Designing an antibody against a phage tail assembly protein

This site on an Actinomycetes phage tail assembly protein posed a mixed chemical problem. Hydrophobic and aromatic side chains lay beside carboxylates and arginines, so a binder had to bury nonpolar surface without stranding charges away from water.

Target: MAENIEVEPLGEHDYLVRARYPEGVAESRFRAGPNLLEQLGASPADEQRLVEHSASYLLAHQPVIDLPPMVDLEDLAAVYDGYLAEMRKAMTGP

Starting antibody Fv: VH: EVTLKESGPALVKPTQTLTLTCTFSGFSLSEYGTLVGWIRQPPGKALEWLANIFDNDKKNYNPSLKNRLTISKDTSKNQVVLTMTNMDPVDTATYYCARGWLTQIAVWGQGTMVTVSS VL: DIQMTQSPSSLSASVGDRVTITCLASEDIDYRLAWYQQKPGKAPKLLIYAADVLDSGVPSRFSGSGSGTDYTLTISSLQPEDFATYYCQQYGSYPRTFGGGTKVEIK

A model of the two together, with the target as the first chain:
Amino acid sequence: MAENIEVEPLGEHDYLVRARYPEGVAESRFRAGPNLLEQLGASPADEQRLVEHSASYLLAHQPVIDLPPMVDLEDLAAVYDGYLAEMRKAMTGP
Amino acid sequence: EVTLKESGPALVKPTQTLTLTCTFSGFSLSEYGTLVGWIRQPPGKALEWLANIFDNDKKNYNPSLKNRLTISKDTSKNQVVLTMTNMDPVDTATYYCARGWLTQIAVWGQGTMVTVSS
Amino acid sequence: DIQMTQSPSSLSASVGDRVTITCLASEDIDYRLAWYQQKPGKAPKLLIYAADVLDSGVPSRFSGSGSGTDYTLTISSLQPEDFATYYCQQYGSYPRTFGGGTKVEIK
């Protein structure tokens, strides 16, 4: 799971997510808006780790090739309480 | 590959209830992040968003049409239904259903014209 | 409700011209803006979302920019097939709202 996902900061809460699959690499821009960290009780230092967990979460729910070019994690959180619950669990671990 | 088609009456009398069905293929409303929405466009005028429904059955409605709109889905039939009560001639428009992901509408049906007149 | 003020309401331009269409939101929508193209008798087609992300298959002559309340669609070299009405739409809050449209006519 982590071996197939690479996350690179782009600045201003944006991250490039690369997900590998047999025929290639899917790239998507993830935005982790600052309000999301507050909802989760996490620090700004945890932002990239949040993006990593979020990418893993989405790829567990949809195929890699269906990953949209842009994902705003605040929009995901606004629609799905299950996403927030999963991220709260992930962010309390090491 | 994703297609949506609107069906319903072409002519409705004032005060009647309009029921529109969106039948789609190439996706399911059980797919994570998916929404189907309804938008209308009066002849020669701008687009107006009406309502949407997500895979988790979360719903949003245009408050300017408060209490006139009901949206529902039947995932097994690949259908979304919009009901609009107390139709008036100002509601004459082309009605579109459309598929989106989270917030973004990307693929639209061809639309169906609904005329409201005596 | 967030009001979207789109300008101009119409324009005429020649093939090859650079065309710019603007949308002003009454409140900060934080890049949550889409642009649609609609040809006569057809449904709208998504061009751009998230202010600057081109939808798949959209020609690179289309670009979007802006932030906060001010957003712009640019067509760098207008083509005959770009004759259409263009709409912006905010998705930063509910209800979703559209601009009034910009009709682009080719000379």
């Amino acid at each position: 799971m982590a071996e197939n996902i690479e996350v690179e900061p782009l600045g201003e809460h944006d991250y490039l997510v690369r997900a590998r699959y047999p025929e290639g690499v899917a790239e998507s821009r993830f935005r982790a808006g600052p309000n999301l960290l507050e909802q989760l009780g996490a620090s700004p230092a945890d932002e990239q780790r949040l993006v990593e967990h979020s990418a893993s979460y989405l790829l567990a729910h949809q195929p890699v090739i269906d990953l949209p070019p842009m994902v705003d994690l605040e929009d995901l959180a606004a629609v799905y309480d299950g996403y927030l619950a999963e991220m709260r669990k992930a962010m309390t671990g090491p | 590959e994703v297609t949506l088609k609107e069906s319903g009456p072409a002519l409705v009398k004032p005060t009647q209830t309009l029921t529109l069905t969106c039948t789609f293929s190439g996706f399911s409303l059980s797919e994570y992040g998916t929404l189907v929405g309804w938008i209308r466009q009066p002849p020669g005028k701008a687009l107006e968003w009406l309502a949407n429904i997500f895979d988790n059955d979360k719903k949003n409605y245009n408050p300017s049409l408060k209490n006139r709109l009901t949206i529902s889905k039947d995932t097994s039939k690949n259908q979304v239904v919009l009901t609009m009560t107390n139709m008036d001639p100002v509601d004459t428009a082309t009605y579109y259903c459309a598929r989106g992901w989270l917030t973004q509408i990307a693929v639209w049906g061809q639309g169906t014209m609904v005329t409201v007149s005596s | 409700d967030i009001q979207m003020t789109q300008s101009p309401s119409s324009l005429s331009a020649s093939v090859g011209d650079r065309v710019t269409i603007t949308c002003l939101a009454s409140e900060d929508i934080d890049y949550r803006l889409a642009w649609y193209q609609q040809k006569p008798g057809k449904a709208p087609k998504l061009l751009i979302y998230a202010a600057d992300v081109l939808d798949s298959g959209v020609p690179s002559r289309f670009s979007g920019s802006g932030s906060g309340t001010d957003y712009t669609l640019t067509i760098s070299s207008l083509q005959p097939e770009d004759f259409a009405t263009y709409y912006c739409q905010q998705y930063g809050s509910y209800p979703r709202t559209f601009g009034g449209g910009t009709k682009v006519e080719i000379k």

All structures and binding outcomes here were computed, with no affinity measurements behind them. H: and L: mark the antibody's heavy and light chains, and unprefixed residues belong to the target. Numbering is sequential along each chain. Each mutant was built on, and compared with, the best design so far, called the incumbent.

1. H:p.Tyr32Phe and L:p.Tyr31Ser came first. H:Tyr32 had hydrogen-bonded to Tyr57 in a pocket also lined by Leu58, His61, Leu76 and Tyr80; L:Tyr31 had touched Arg31, Met70 and Asp72. Following these changes, the modelled complex showed essentially unchanged binding, and the incumbent stayed. Phenylalanine filled the same pocket, suggesting a dispensable hydroxyl, while serine only grazed Arg31.

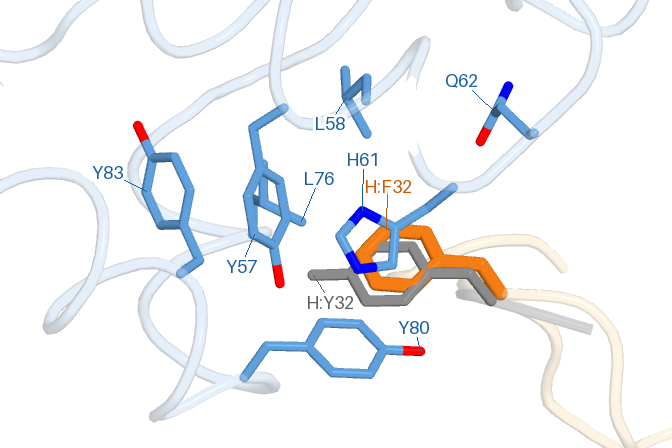
H:p.Tyr32Phe beside Tyr57, Leu58 and Tyr80, with the old side chain gray, the new one orange and target residues blue. In every panel, a dashed line is a polar contact in that particular model; the discussion ignores those that don't recur across predictions.

2. H:p.Phe54Met and H:p.Trp101Leu replaced rings resting, respectively, on Val79 and on Leu58, Pro68 and Val71. According to the model, they likely diminished binding severely. No reliable pose emerged; perhaps at least one ring supplied essential packing surface.

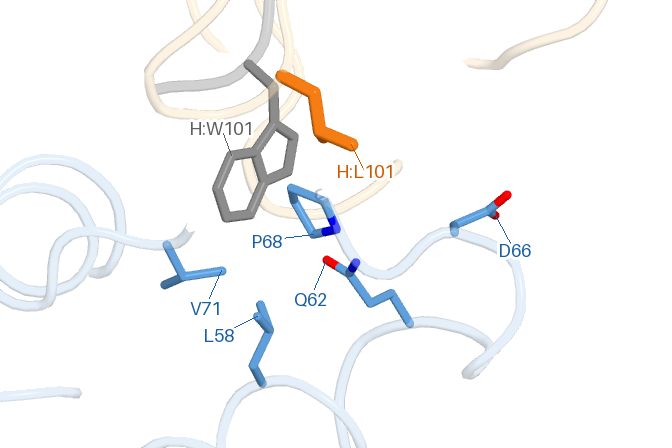
H:p.Trp101Leu near Leu58, Pro68 and Val71.

3. H:p.Tyr32Phe returned to the pocket alongside H:p.Asp55Phe, which replaced a hydrogen-bond partner of Tyr80. This mutant was expected to bind far less tightly than the incumbent. Its placement was uncertain, but the earlier tolerance of H:Phe32 implicated the aspartate's replacement.

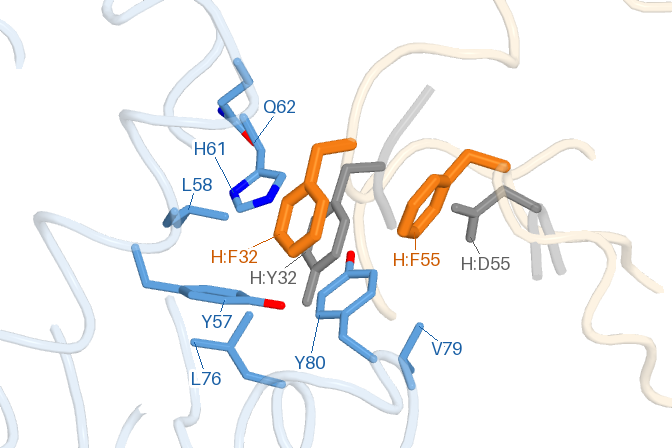
H:p.Tyr32Phe and H:p.Asp55Phe around Tyr57, Val79 and Tyr80.

4. H:p.Tyr32Lys altered the pocket residue, and L:p.Asp30Met replaced Arg31's salt-bridge partner. Predicted binding strength seemed far lower than the incumbent's. No dependable structure resulted. Burying lysine's charge would plausibly be costly, although neither change was tested alone.

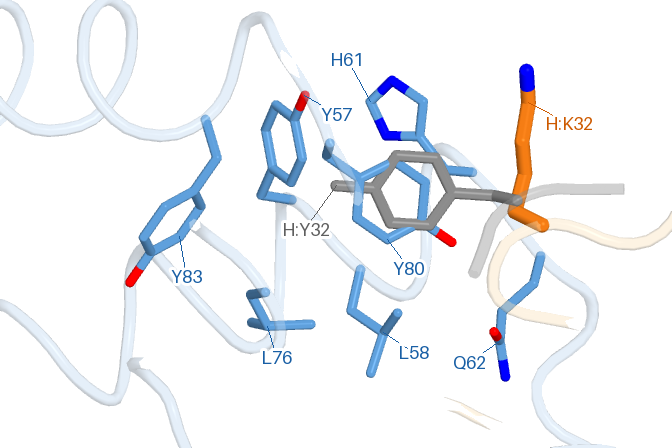
H:p.Tyr32Lys among Tyr57, Leu58 and Leu76.

5. H:p.Gly33Trp added a side chain where the backbone bonded to Tyr80, and L:p.Asp30Gln neutralized Arg31's partner. With both introduced, the computed verdict was impairment. Tryptophan entered the pocket and bonded to Gln62, but H:Tyr32 lost Tyr57 and Leu58. Competition for the pocket, or the missing salt bridge, probably outweighed the gains.

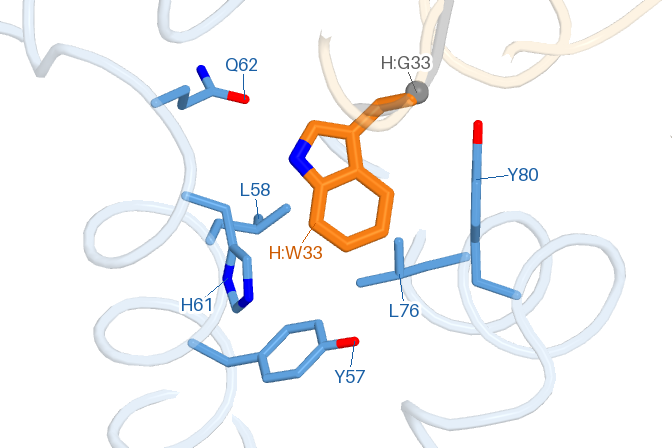
H:p.Gly33Trp beside Tyr57, Gln62 and Tyr80.

6. H:p.Phe54Ile changed a Val79 contact, while L:p.Arg32Tyr replaced the arginine bridging Asp72, Glu74 and Asp75. Once these were made, the binder was predicted to grip far more loosely than the incumbent. It could not be positioned confidently; leaving the acidic cluster without its countercharge was one plausible cause.

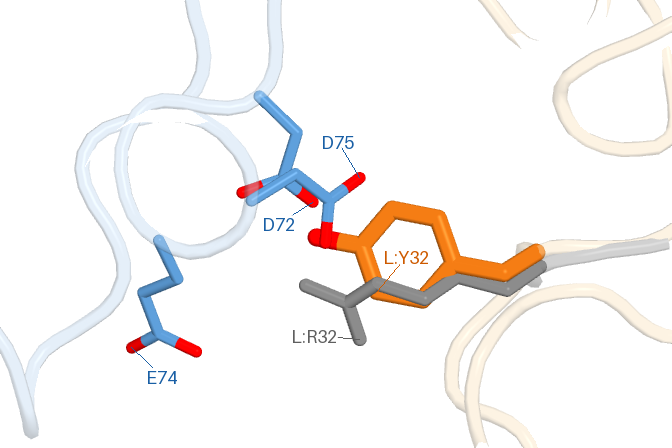
L:p.Arg32Tyr, overlaid on the incumbent's pose, near Asp72, Glu74 and Asp75.

7. H:p.Tyr32Phe in the pocket accompanied L:p.Arg32Leu at the acidic cluster. Following these changes, predicted binding was greatly impaired, with no trustworthy pose. Since H:Phe32 had been tolerated, suspicion fell on leucine, which cannot form salt bridges.

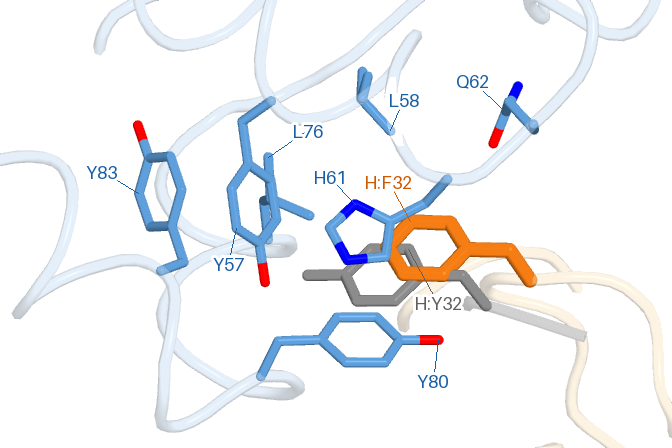
H:p.Tyr32Phe among Tyr57, His61 and Tyr80.

8. H:p.Asn56Gln, H:p.Trp101Leu and L:p.Tyr31Glu came together. The asparagine had bonded to Val79's backbone, the tryptophan had covered Leu58, Pro68 and Val71, and the tyrosine had bonded to Asp72. The model indicated that they likely diminished binding. The pose shifted: glutamine merely brushed Asp81, leucine touched Pro68 and Gln62, and glutamate found no stable partner. H:Tyr32 also lost Tyr57 and Leu58, suggesting that the disruption spread.

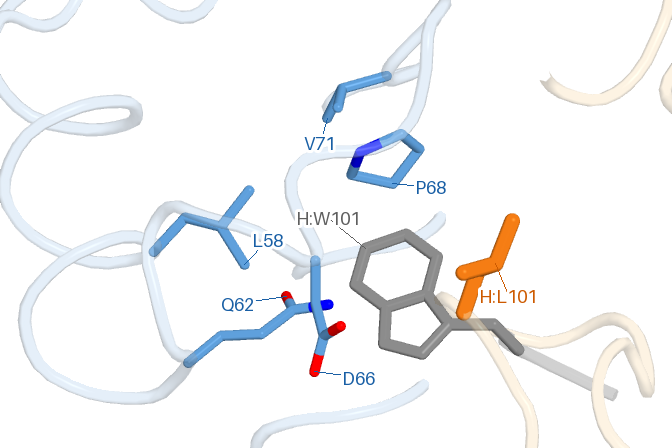
H:p.Trp101Leu beside Leu58, Gln62 and Pro68.

9. H:p.Leu102Phe enlarged a residue lying against Asp75, Leu76, Val79 and Tyr80; L:p.Asp30Asn removed the charge facing Arg31. This mutant was expected to bind less tightly than the incumbent. Phenylalanine reached Leu58 and Pro68, apparently crowding H:Trp101 off Leu58 and Val71. The lost salt bridge, and H:Glu31 approaching Asp66, may also have mattered.

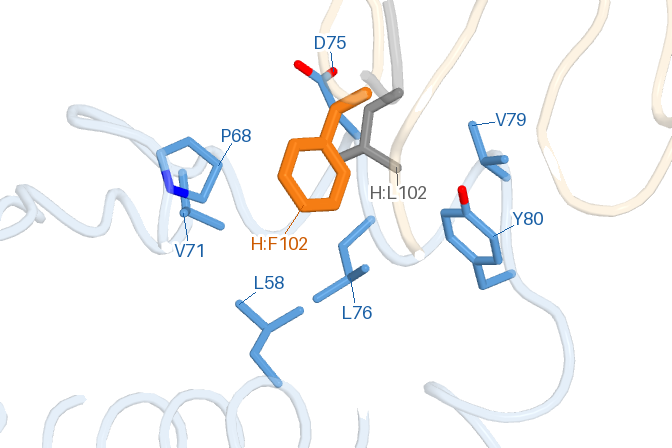
H:p.Leu102Phe among Leu58, Pro68, Leu76 and Tyr80.

10. L:p.Asp30Trp and L:p.Asp52Gln replaced the partners of Arg31 and Arg29, respectively. Computed binding strength seemed lower than the incumbent's. Tryptophan leaned on Pro34 and glutamine scarcely reached Arg31, probably poor compensation for the salt bridges.

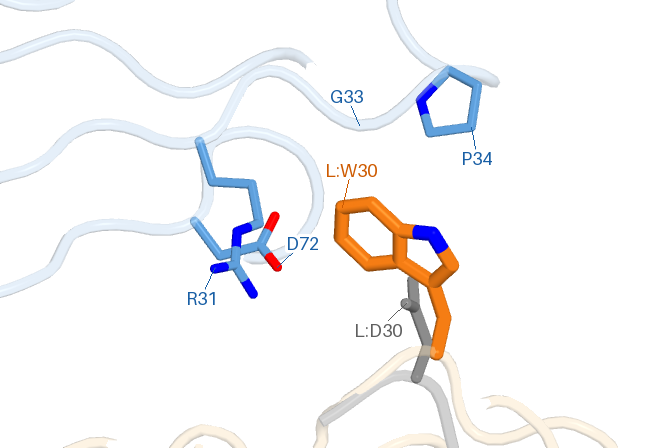
L:p.Asp30Trp near Arg31 and Pro34.

11. The pocket change H:p.Tyr32Phe was paired with L:p.Arg96Lys, at a position lacking steady target contact. The predicted verdict was improvement, and this mutant became the incumbent. Phenylalanine retained the pocket packing, while lysine likewise had no steady contact. The contacts did not explain the gain.

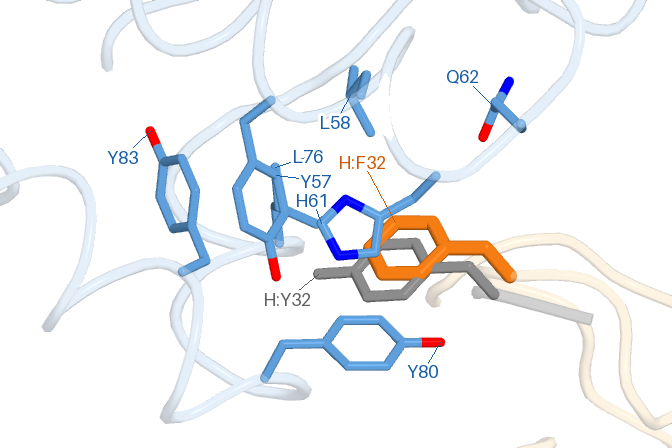
H:p.Tyr32Phe beside Tyr57, Leu76 and Tyr80.

12. H:p.Gly33Met extended the residue bonded to Tyr80, and L:p.Arg32Lys exchanged cations at the acidic cluster. With these made, the modelled binder gripped more loosely than the incumbent. Methionine reached Leu58, Pro68 and Leu76; lysine bridged Asp72 and Asp75 but missed Glu74. Either the added bulk or the reduced charge pairing could have been responsible.

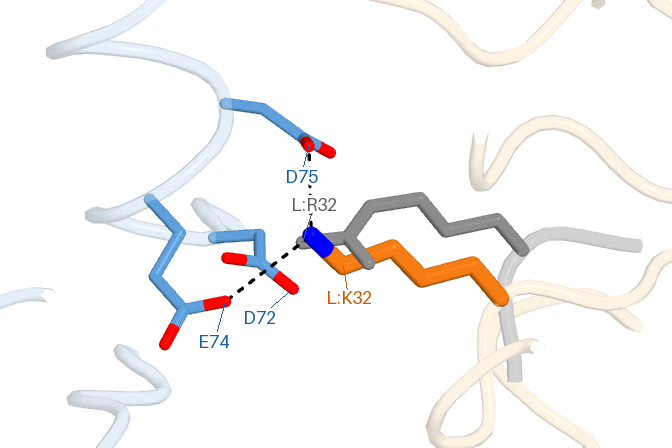
L:p.Arg32Lys facing Asp72, Glu74 and Asp75.

13. H:p.Asp55Ile and H:p.Lys58Val replaced hydrogen-bond partners of Tyr80 and Ala78's backbone, while H:p.Leu102Ile reshaped the residue against Leu76 and Val79. Following these changes, computed binding was severely impaired. No convincing pose remained, possibly because isoleucine and valine side chains cannot supply those hydrogen bonds.

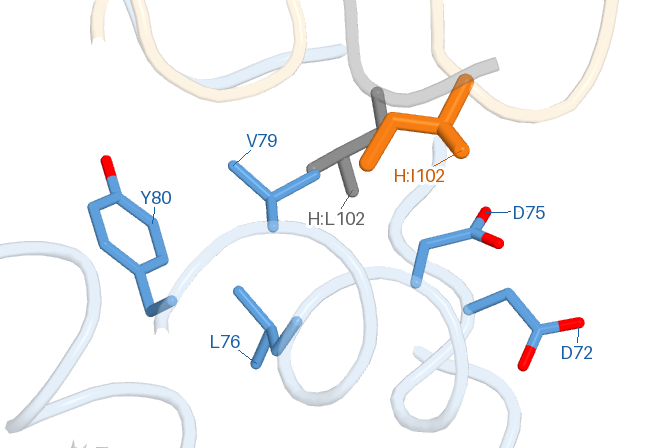
H:p.Leu102Ile near Asp75, Leu76 and Val79.

14. H:p.Phe32Ile replaced the pocket ring, and L:p.Ala50Met lengthened a residue just brushing Met70. By the model's account, they likely diminished binding. Methionine settled against Met70, but L:Val53 lost that contact, and isoleucine missed Leu58 and Leu76. The pocket was probably underfilled.

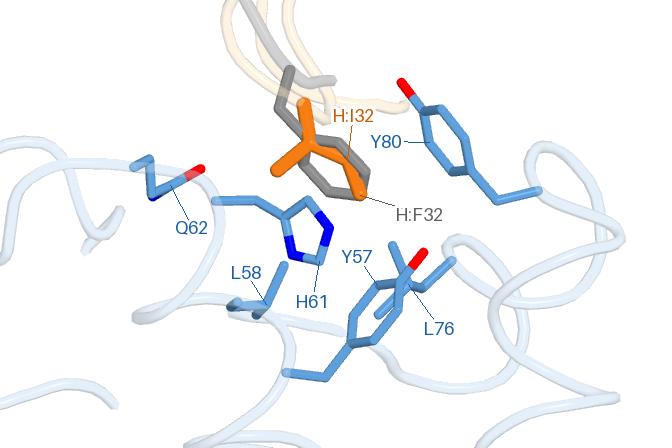
H:p.Phe32Ile among Tyr57, Leu58 and Leu76.

15. H:p.Phe32Asn, H:p.Asp55Leu and L:p.Tyr49Phe altered residues touching the pocket, Tyr80 and Met70, respectively. This mutant was expected to bind much less tightly than the incumbent. Its geometry remained unresolved; a small polar pocket residue and the loss of Tyr80's partner were both plausible causes.

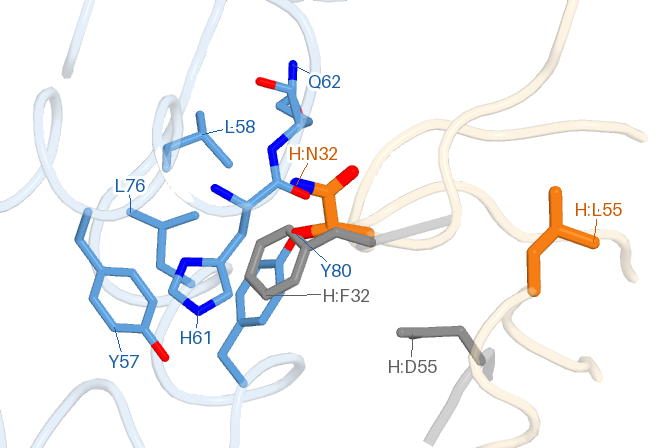
H:p.Phe32Asn and H:p.Asp55Leu around Tyr57, Leu76 and Tyr80.

16. H:p.Thr103Leu came with L:p.Asp30Ser. In the incumbent, the threonine hydrogen-bonded to Asp75, and the aspartate now sat near the like charge of Glu74. Predicted binding strength seemed higher, and both changes were carried forward. Leucine lay against Asp75 without the hydrogen bond, and serine skimmed Asp72. Reduced repulsion, added nonpolar surface or both may have helped.

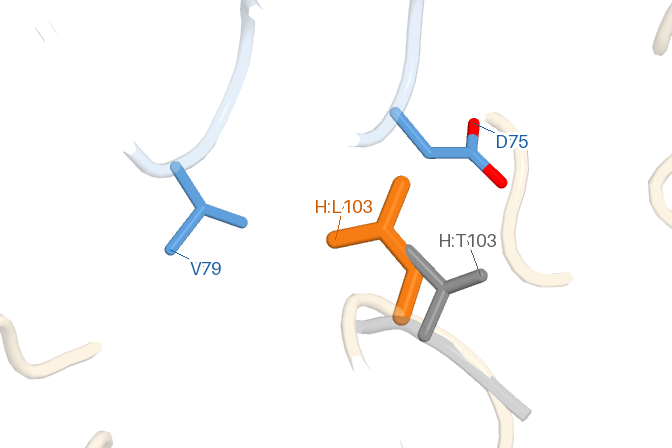
H:p.Thr103Leu beside Asp75 and Val79.

17. L:p.Tyr31Lys, L:p.Arg32Lys and L:p.Val53Phe changed residues contacting Arg31, the acidic cluster and Met70, respectively. The computed verdict was improvement, giving a new incumbent. L:Lys32 bridged Asp72, Glu74 and Asp75, while L:Phe53 spread across Arg29, Pro69 and Met70. Arg31 gained a salt bridge with L:Asp52 and a backbone hydrogen bond with L:Ala50. Together these presumably outweighed placing L:Lys31 near Arg31's positive charge.

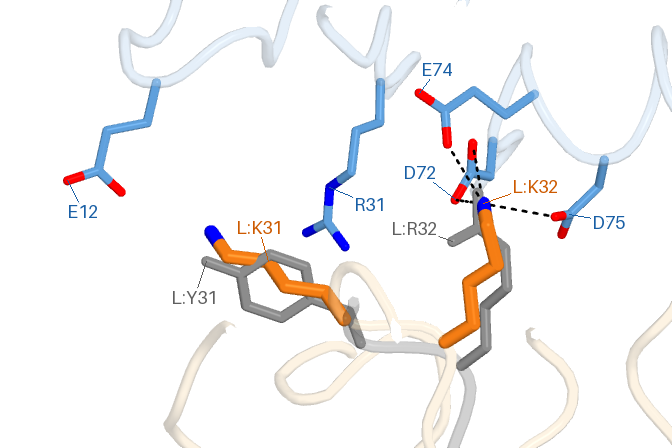
L:p.Arg32Lys and L:p.Tyr31Lys near Arg31, Asp72, Glu74 and Asp75.

18. H:p.Gly33Tyr and H:p.Asp55Tyr replaced residues hydrogen-bonded to Tyr80. Once these were made, the binder was predicted to grip more loosely than the incumbent. H:Tyr33 took over Tyr57, Leu58 and Leu76 from H:Phe32, while H:Tyr55 made no lasting contact. Pocket competition and the lost bonds to Tyr80 were the likely costs.

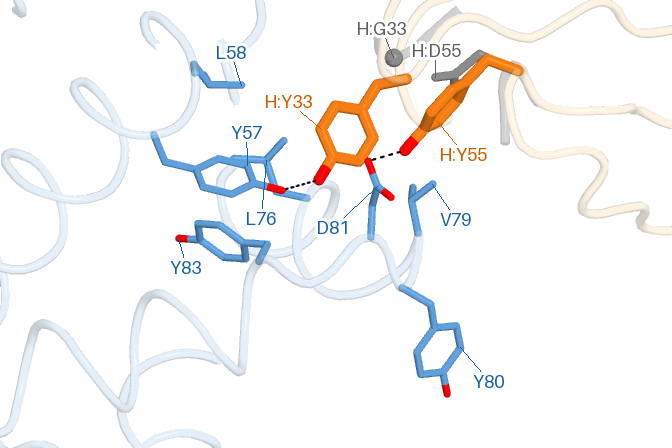
H:p.Gly33Tyr and H:p.Asp55Tyr around Tyr57, Leu58 and Tyr80.

The best design was mutant 17, which had a confidently modelled interface and was predicted to bind far better than the start. It carried H:p.Tyr32Phe, H:p.Thr103Leu, L:p.Asp30Ser, L:p.Tyr31Lys, L:p.Arg32Lys, L:p.Val53Phe and L:p.Arg96Lys.

Final design: VH: EVTLKESGPALVKPTQTLTLTCTFSGFSLSEFGTLVGWIRQPPGKALEWLANIFDNDKKNYNPSLKNRLTISKDTSKNQVVLTMTNMDPVDTATYYCARGWLLQIAVWGQGTMVTVSS VL: DIQMTQSPSSLSASVGDRVTITCLASEDISKKLAWYQQKPGKAPKLLIYAADFLDSGVPSRFSGSGSGTDYTLTISSLQPEDFATYYCQQYGSYPKTFGGGTKVEIK

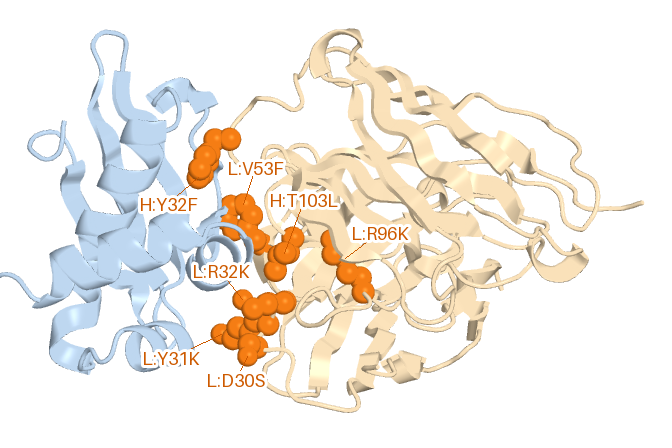
The final complex, with the target pale blue, the binder pale orange and side chains differing from the start as orange spheres.

Because changes always came in groups, the lessons for single positions remained inferences. On the heavy chain, the predictions favored an aromatic ring at H:32 in the Tyr57 pocket, with H:Gly33 leaving it room. They favored keeping the hydrophobic H:Phe54, H:Trp101 and H:Leu102, joined by H:Leu103, and the hydrogen bonds from H:Asp55, H:Asn56 and H:Lys58 to the Ala78–Tyr80 stretch.

On the light chain, they favored a cation at L:32 against the acidic cluster, a carboxylate at L:52 facing Arg29 and Arg31, and aromatic packing on Met70 from L:Tyr49 and L:Phe53. At L:30, only the small, neutral serine appeared as a replacement in an improved mutant. The predictions argued against bulk at H:33, nonaromatic residues at H:32, shrinking H:Trp101, hydrophobic replacements for H:Asp55, and removing the positive charge at L:32.